The target is a GNAT family N-acetyltransferase from Planctomycetia, possibly one domain of the full protein.

Target sequence: MNIPTTVNSLNDEPFAVVEQFSEVQIVQLHELVQQQWWGGKRTLEQVRIMAANSSLTIGLADAASGRLIGFCRALTDFIFRATIYDVMVDRAYQGQGLGGKLLDTLCNHPRMQEVSQIYLACEPRLFPFYERWGFKVYEARTEWMVKVQREEL

Starting nanobody, the first baseline, with residues in both chains numbered sequentially: QVQLVESGGGSVQAGGSLRLSCAASGVTISNYDLGWFRQAPGKQREFVAAITRADGRTYYADSVKGRFTITRDNAKNTMYLQMDSLKPEDTAVYYCNAERFLGRYSGERYWGQGTQVTVSS

Here is the predicted structure of the unmutated complex.
């Protein structure tokens, strides 16, 4: 489906939500990943594969330049379970509520509305932040098990 | 009708140089993020270089950093890839690309037809 593109830039809308990424924005996503303590060894091609194979991806782009400055993603069947990964805001843009904008966009996304349970993992210091979207520490009867096939480093 | 037309490909000995051009019509390139990609036989298309529309920031694949330079000339509506210190591994069809994604579900993406670069050892 071809959707006409109309650019109406308003002075008070500094960031645009994107769900598809240009090739430049994939490079910029890689730079965001490199800012994270867990992401320094991930390659551009691995980031491209990750974005292409995520069920839903949300980016925040500078409205004027198109520079990608925020990202998050979900893996989901769109009906029973979703897991949120990689909530990231460029260091230069932190402290402006953009992590919250990413979560609002993802959690309120039309395709997420039938999902029964949404999961994430975070450091305990971030519990108060995620609790604002209704996340709670999950006490389950089951435990996570892991099989390590390749080190991420 | 939007067209991107690559030129400047050819054969060169290792260590040589080539300059690729991508002439655009039907769009104004200053409104687009511009890029060069390449595809060697039997391989997936890979990123080579890009230049952003607003601030002209450049990005390069690790394999070409220091050897390739992307530029644009808005007056001629043309982008260039200067390729120096060429290696046999640079042998590929080179494609130019123009993209912009604005808003949640919209965007424009155009590709050229490609130009062959062959680097002999």
């Amino acid at each position: 489906m071809n959707i006409p593109t109309t650019v109406n830039s308003l002075n008070d809308e500094p960031f645009a939500v994107v769900e598809q990424f240009s090739e430049v924005q994939i490079v910029q996503l890689h730079e965001l990943v490199q800012q994270q303590w867990w992401g320094g060894k991930r390659t551009l091609e691995q980031v491209r594969i990750m974005a292409a194979n995520s069920s839903l991806t949300i980016g925040l782009a500078d409205a004027a330049s198109g520079r990608l400055i925020g990202f998050c993603r979900a893996l989901t069947d769109f009906i029973f379970r979703a897991t949120i990964y990689d909530v990231m805001v460029d260091r230069a843009y932190q402290g402006q509520g953009l992590g919250g904008k990413l979560l609002d966009t993802l959690c309120n996304h039309p395709r997420m509305q039938e999902v029964s349970q949404i999961y994430l993992a975070c450091e305990p210091r971030l519990f108060p932040f995620y609790e604002r979207w209704g996340f709670k520490v999950y006490e389950a009867r089951t435990e996570w098990m892991v099989k390590v096939q390749r080190e991420e480093l | 009708q939007v067209q991107l037309v690559e030129s400047g490909g050819g054969s060169v000995q290792a260590g040589g140089s080539l300059r690729l051009s991508c002439a655009a019509s039907g769009v104004t390139i200053s409104n687009y993020d511009l890029g060069w990609f390449r595809q060697a036989p039997g391989k997936q298309r890979e990123f080579v270089a890009a230049i952003t529309r607003a601030d002209g920031r450049t990005y390069y694949a690790d394999s070409v950093k220091g050897r390739f330079t992307i530029t644009r000339d808005n007056a001629k509506n043309t982008m260039y890839l200067q390729m120096d210190s060429l290696k046999p591994e640079d042998t590929a069809v080179y494609y130019c690309n123009a993209e912009r994604f604005l808003g949640r579900y919209s965007g424009e993406r155009y590709w050229g037809q490609g130009t062959q670069v062959t680097v002999s050892s």

Every structure and outcome below is a computed prediction from a structure model, and none has been tested by experiment.

## Variant 1: Asp33 to Lys

With Asp33 to Lys, the overall complex was predicted to be far more loosely bound, so the starting design stayed the baseline. Asp33 sits in CDR1, the nanobody's first binding loop, where it rested against the target's Val24. With Lys there, the model settled on no reliable arrangement, so no new contacts can be described. The edit reversed the charge and lengthened the side chain, but one contact with Val24 does not explain so large a loss.

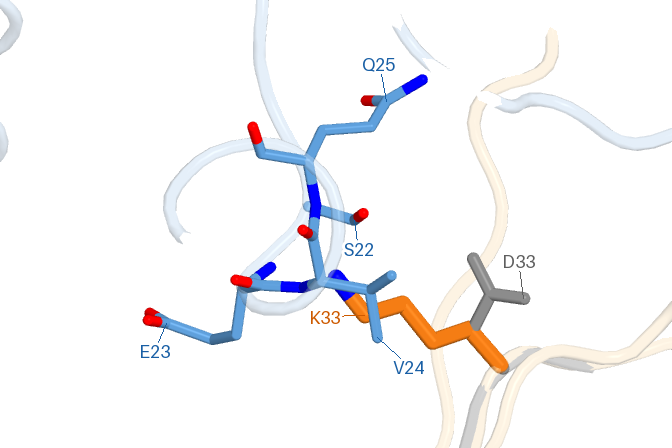
Asp33 to Lys, laid onto the earlier design's pose near target residues Ser22, Glu23, Val24 and Gln25; the old side chain is gray, the new one orange and the target blue. In every panel, a dashed line is a polar contact in that particular model; only those that persist from model to model count as bonds in the text.

## Variant 2: Arg53 to Tyr

Binding with Arg53 to Tyr was predicted to improve, and this variant became the new baseline. Position 53 lies in CDR2, the second binding loop, facing a target loop. Arg53 had made only slight contact with Ala64, Ser65 and Gly66 of the target. The Tyr53 side chain formed a hydrogen bond to the backbone of Ala64 and lay against Ser65. A likely reason for the gain is that a polar aromatic side chain used this small, polar surface more fully.

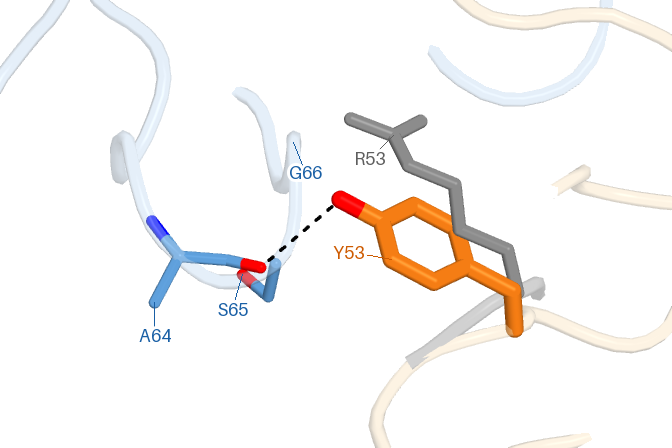
Arg53 to Tyr, beside target residues Ala64, Ser65 and Gly66.

## Variant 3: Glu99 to His

The next edit was Glu99 to His, in CDR3, the third binding loop. The predicted call was a large reduction in binding, and the baseline did not change. Glu99 had touched the target's Ser22 and Glu23, and its side chain had a hydrogen bond to the backbone of Glu23. It did this despite sitting close to the like charge of Glu23's own side chain. With His99, the model found no dependable pose. Losing that hydrogen bond may be part of the cost, since His differs from Glu in both shape and charge.

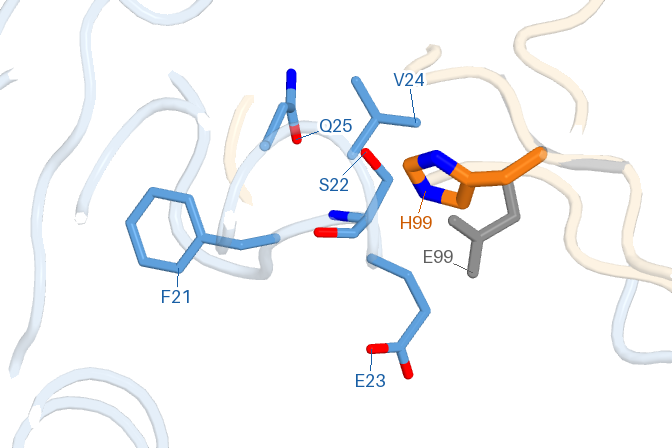
Glu99 to His, laid onto the earlier design's pose near target residues Phe21, Ser22, Glu23, Val24 and Gln25.

## Variant 4: Ala54 to Tyr

Consider Ala54 to Tyr, next door to Tyr53 in CDR2. Relative to the baseline, the predicted affinity of the nanobody for the target was raised, and the edit was carried forward. Ala54 had touched only the target's Ser65. Tyr54 reached both Ala64 and Ser65. The probable reason is size: a broad aromatic ring can cover more of this loop than a single methyl group.

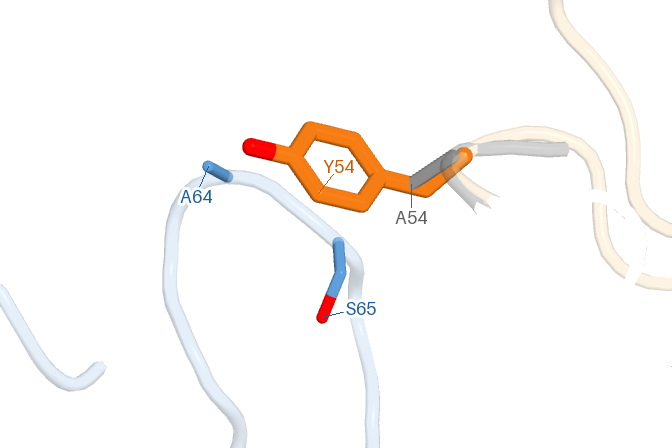
Ala54 to Tyr, beside target residues Ala64 and Ser65.

## Variant 5: Tyr53 to His

In the Tyr53 to His variant, the predicted bond with the target was about as strong as in the baseline, which was kept. Tyr53 had held its hydrogen bond to the backbone of Ala64 and its contact with Ser65. His53 lost the bond and only grazed those two target residues. Since the outcome hardly moved, that hydrogen bond probably counted for little in the prediction.

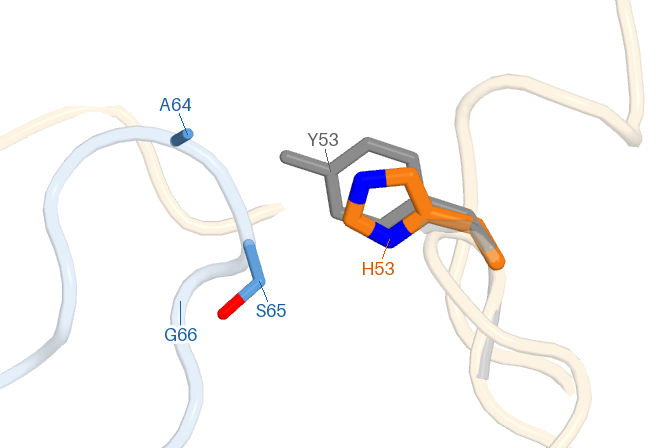
Tyr53 to His, beside target residues Ala64, Ser65 and Gly66.

## Variant 6: Arg104 to Ser

What Arg104 to Ser did, basically, was reduce predicted binding, and the baseline stood. In CDR3, Arg104 had lain against the target's Val17 and Glu19. It also formed a salt bridge with Glu19, and its backbone made a hydrogen bond with the same residue. Ser104 kept only a faint contact with Val17, and neighboring Tyr105 lost its contact with Glu19. New contacts appeared elsewhere, from Tyr59 to Gln28 and from Phe101 to Ala61, without making up the difference. The simplest inference is that short, uncharged Ser could not replace Arg's pairing with an acidic residue.

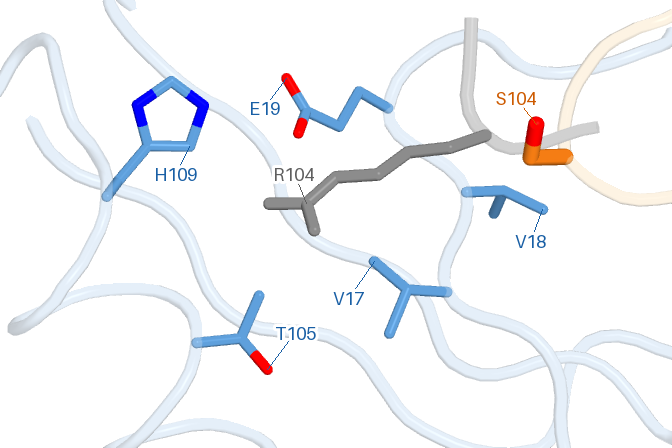
Arg104 to Ser, near target residues Val17, Val18, Glu19, Thr105 and His109.

## Variant 7: Tyr59 to Phe

With Tyr59 to Phe, the overall complex was predicted to be more loosely bound, so the edit was dropped. Tyr59, in CDR2, had touched the target's Val27 and Glu31 and made hydrogen bonds to Gln28 and Arg67. Phe59 kept only the contact with Val27. This is an informative comparison because the two side chains differ only by a hydroxyl group. The loss suggests that the hydroxyl's hydrogen bonds mattered here.

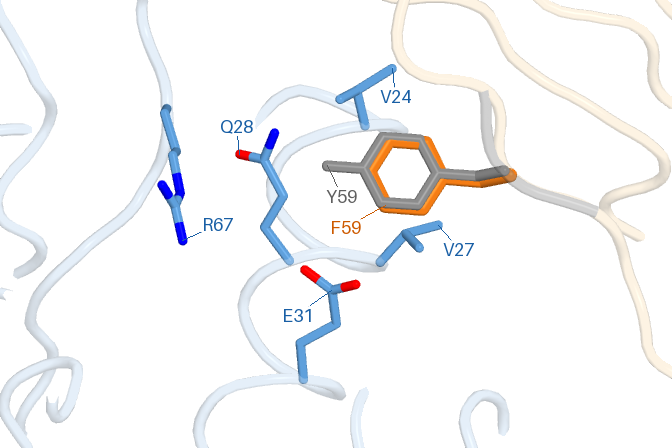
Tyr59 to Phe, near target residues Val24, Val27, Gln28, Glu31 and Arg67.

## Variant 8: Arg57 to Tyr

Binding with Arg57 to Tyr was predicted to worsen, and the baseline was retained. Arg57, in CDR2, had sat close to the target's Arg67, a pairing of like charges that would normally be unfavorable. Tyr57 removed that clash but made no lasting contact with the target. In CDR3, Phe101 shifted, leaving Val18 and touching Gln20 and Phe21, while Glu99 came close to the like charge of Glu23. The contacts do not clearly explain why losing Arg57 hurt.

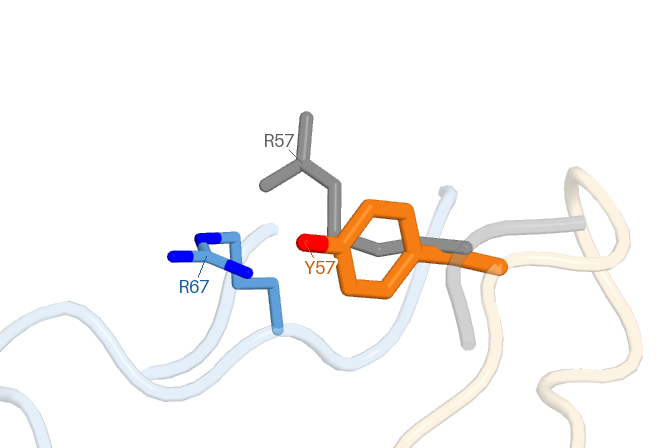
Arg57 to Tyr, beside target residue Arg67.

## Variant 9: Tyr53 to Ile

Position 53 came up again, this time with Tyr53 to Ile. The predicted call was a large reduction in binding, and Tyr53 remained in the baseline. Tyr53 had its hydrogen bond to the backbone of Ala64 and its contact with Ser65. With Ile53, the model gave no trustworthy pose. Ile has neither an aromatic ring nor a polar group, whereas His, which held level here, has both. That may be why Ile suited this spot so poorly.

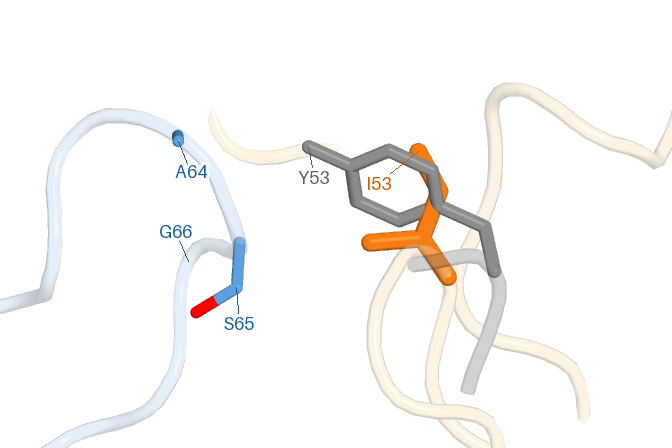
Tyr53 to Ile, beside target residues Ala64, Ser65 and Gly66.

## Variant 10: Glu99 to Lys

Consider Glu99 to Lys. Relative to the baseline, the predicted affinity of the nanobody for the target was greatly lowered, and the edit was not kept. Glu99 had touched Ser22 and Glu23 of the target, with its side chain hydrogen-bonded to the backbone of Glu23. Lys99 might have been expected to attract the acidic Glu23, yet the model reached no convincing pose. As with His99, the likeliest loss is Glu's hydrogen bond to the target backbone.

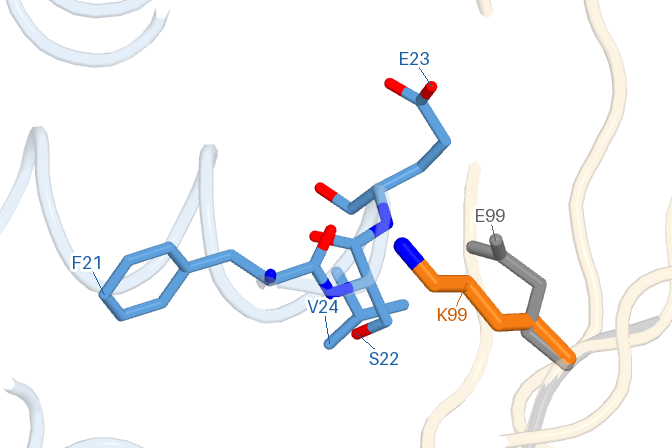
Glu99 to Lys, laid onto the earlier design's pose near target residues Phe21, Ser22, Glu23 and Val24.

## Variant 11: Gly107 to Ile

In the Gly107 to Ile variant, the predicted bond with the target was stronger than in the baseline, and this variant replaced it. Gly107, in CDR3, has no side chain and had made no lasting contact. Ile107 lay against the target's Gln20, Phe21 and Ser22. Tyr59 also gained a contact with Gln28, while Glu99 again sat near the like charge of Glu23. The gain probably came from placing a greasy side chain beside Phe21, where there had been none.

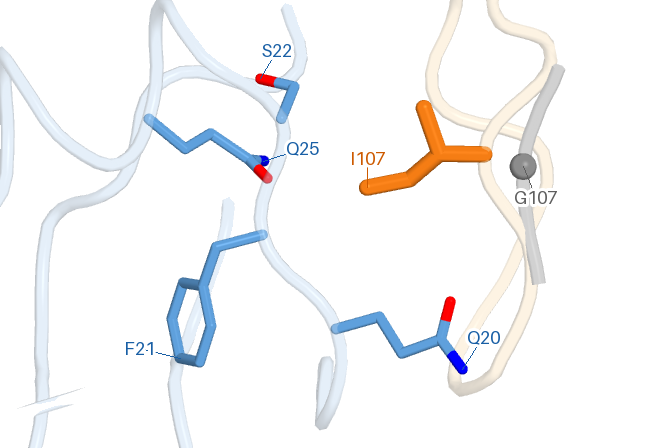
Gly107 to Ile, near target residues Gln20, Phe21, Ser22 and Gln25.

## Variant 12: Asp33 to Leu

What Asp33 to Leu did, basically, was reduce predicted binding by a large margin, so Asp33 stayed. It had rested against the target's Val24, and a greasy Leu might seem a better partner for Val. Instead, the model again found no reliable pose. Lys and Leu both removed the negative charge, so that charge may matter, but the contact with Val24 does not show how.

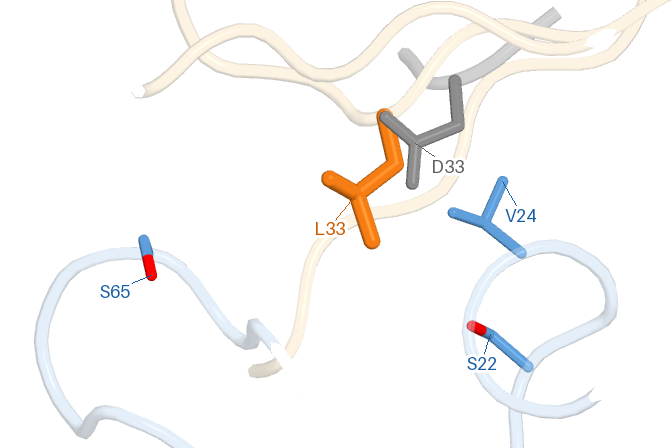
Asp33 to Leu, near target residues Ser22, Val24 and Ser65.

## Variant 13: Tyr59 to Ile

With Tyr59 to Ile, the overall complex was predicted to be more loosely bound, and the baseline was unchanged. Tyr59 had touched the target's Val27, Gln28 and Glu31 and made a hydrogen bond to Gln28. Ile59 kept only Val27, just as Phe59 had. Neither replacement can make the side-chain hydrogen bond, which probably accounts for at least part of both losses.

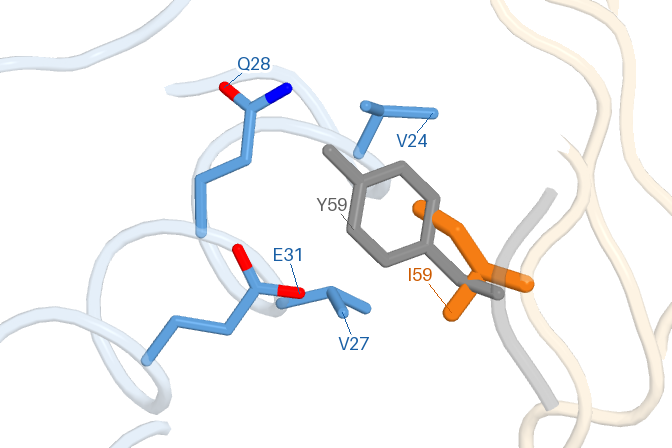
Tyr59 to Ile, near target residues Val24, Val27, Gln28 and Glu31.

## Variant 14: Tyr53 to Arg

Binding with Tyr53 to Arg was predicted to hold at about the same level, and the baseline kept its Tyr. This edit restored the residue the starting design had at this position, now with Tyr54 alongside. Both Tyr53 and Arg53 formed a side-chain hydrogen bond to the backbone of the target's Ala64. That shared contact fits the level result.

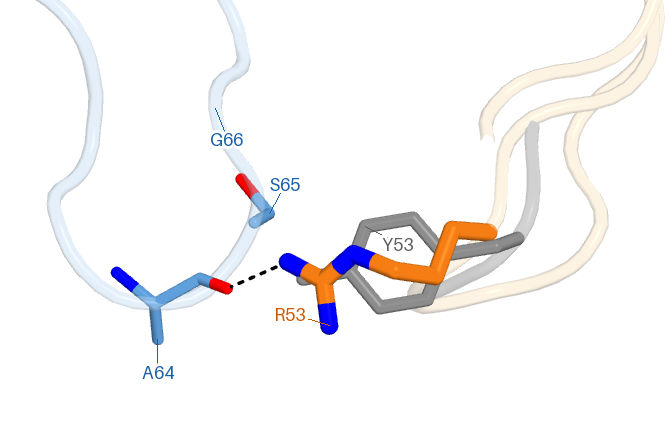
Tyr53 to Arg, beside target residues Ala64, Ser65 and Gly66.

## Variant 15: Tyr53 to Phe with Phe101 to Ile

Two edits were made together here: Tyr53 to Phe in CDR2 and Phe101 to Ile in CDR3. The predicted call was enhanced binding, and the pair became the new baseline. Phe53 gave up the hydrogen bond to the backbone of Ala64 but lay against Ser65. At 101, Phe had touched the target's Ala16 and Val18, whereas Ile touched Gln25 and Gly66. Neither edit was tried alone, so the gain belongs to the pair, and the contacts do not show which one drove it.

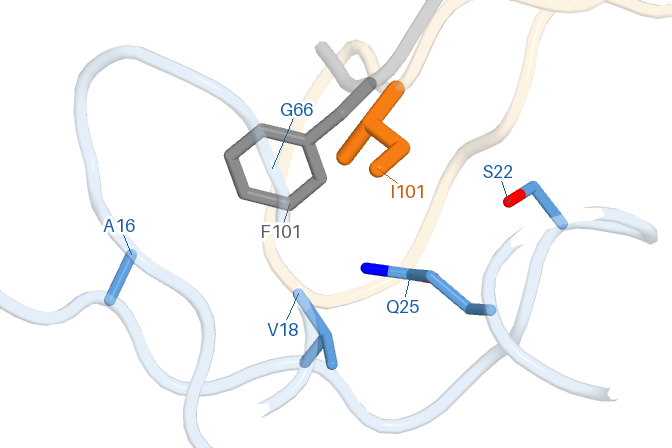
Phe101 to Ile, one of the two edits, near target residues Ala16, Val18, Ser22, Gln25 and Gly66.

## Variant 16: Phe53 to Trp

Consider Phe53 to Trp. Relative to the baseline, the predicted affinity of the nanobody for the target was neither clearly raised nor lowered, so Phe53 stayed. Phe53 had lain against the target's Ser65, while the larger Trp53 made only light contact with Ala64 and Ser65. The extra ring area evidently found little more to hold.

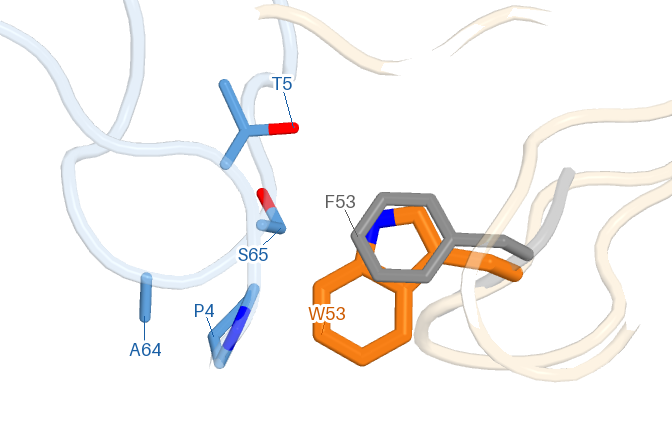
Phe53 to Trp, near target residues Pro4, Thr5, Ala64 and Ser65.

## The final design

The best design overall was the one with Phe53, Tyr54, Ile101 and Ile107, predicted to bind far better than the starting nanobody.

Final nanobody sequence: QVQLVESGGGSVQAGGSLRLSCAASGVTISNYDLGWFRQAPGKQREFVAAITFYDGRTYYADSVKGRFTITRDNAKNTMYLQMDSLKPEDTAVYYCNAERILGRYSIERYWGQGTQVTVSS

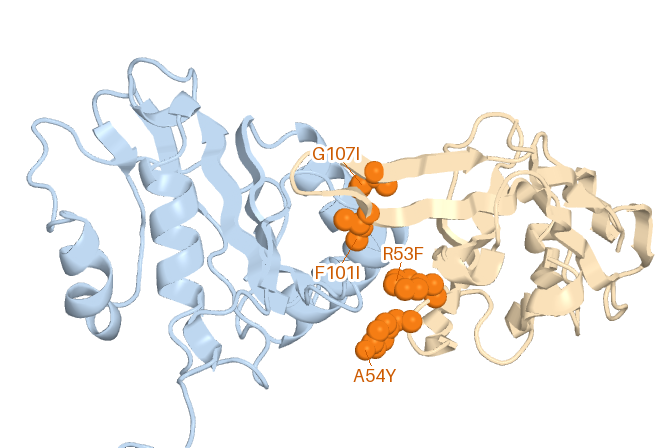
The whole final complex, with the target pale blue, the nanobody pale orange and the side chains that differ from the start shown as orange spheres.

## What this target wants from a binder

The predictions favor keeping Asp33 and Glu99. Every replacement tried at either position cost a great deal, although only Glu99 has contacts that suggest why. Arg104 is best left as a long, positive side chain that can pair with the target's Glu19. Position 59 calls for Tyr, which combines contact with Val27 and a hydrogen bond to Gln28. Arg57 also seems worth keeping, for reasons the contacts leave unclear.

Around the target's Ala64 and Ser65, the predictions favor a large aromatic residue at 54. Position 53 is more forgiving: aromatic or polar side chains served, while Ile failed badly. A greasy side chain at 107 is favored beside Phe21. Ile101 came out well only alongside Phe53, so its own value is unsettled.

The main things to avoid are losing the charge at 33, 99 or 104, and trading away the hydroxyl at 59 for a purely greasy side chain.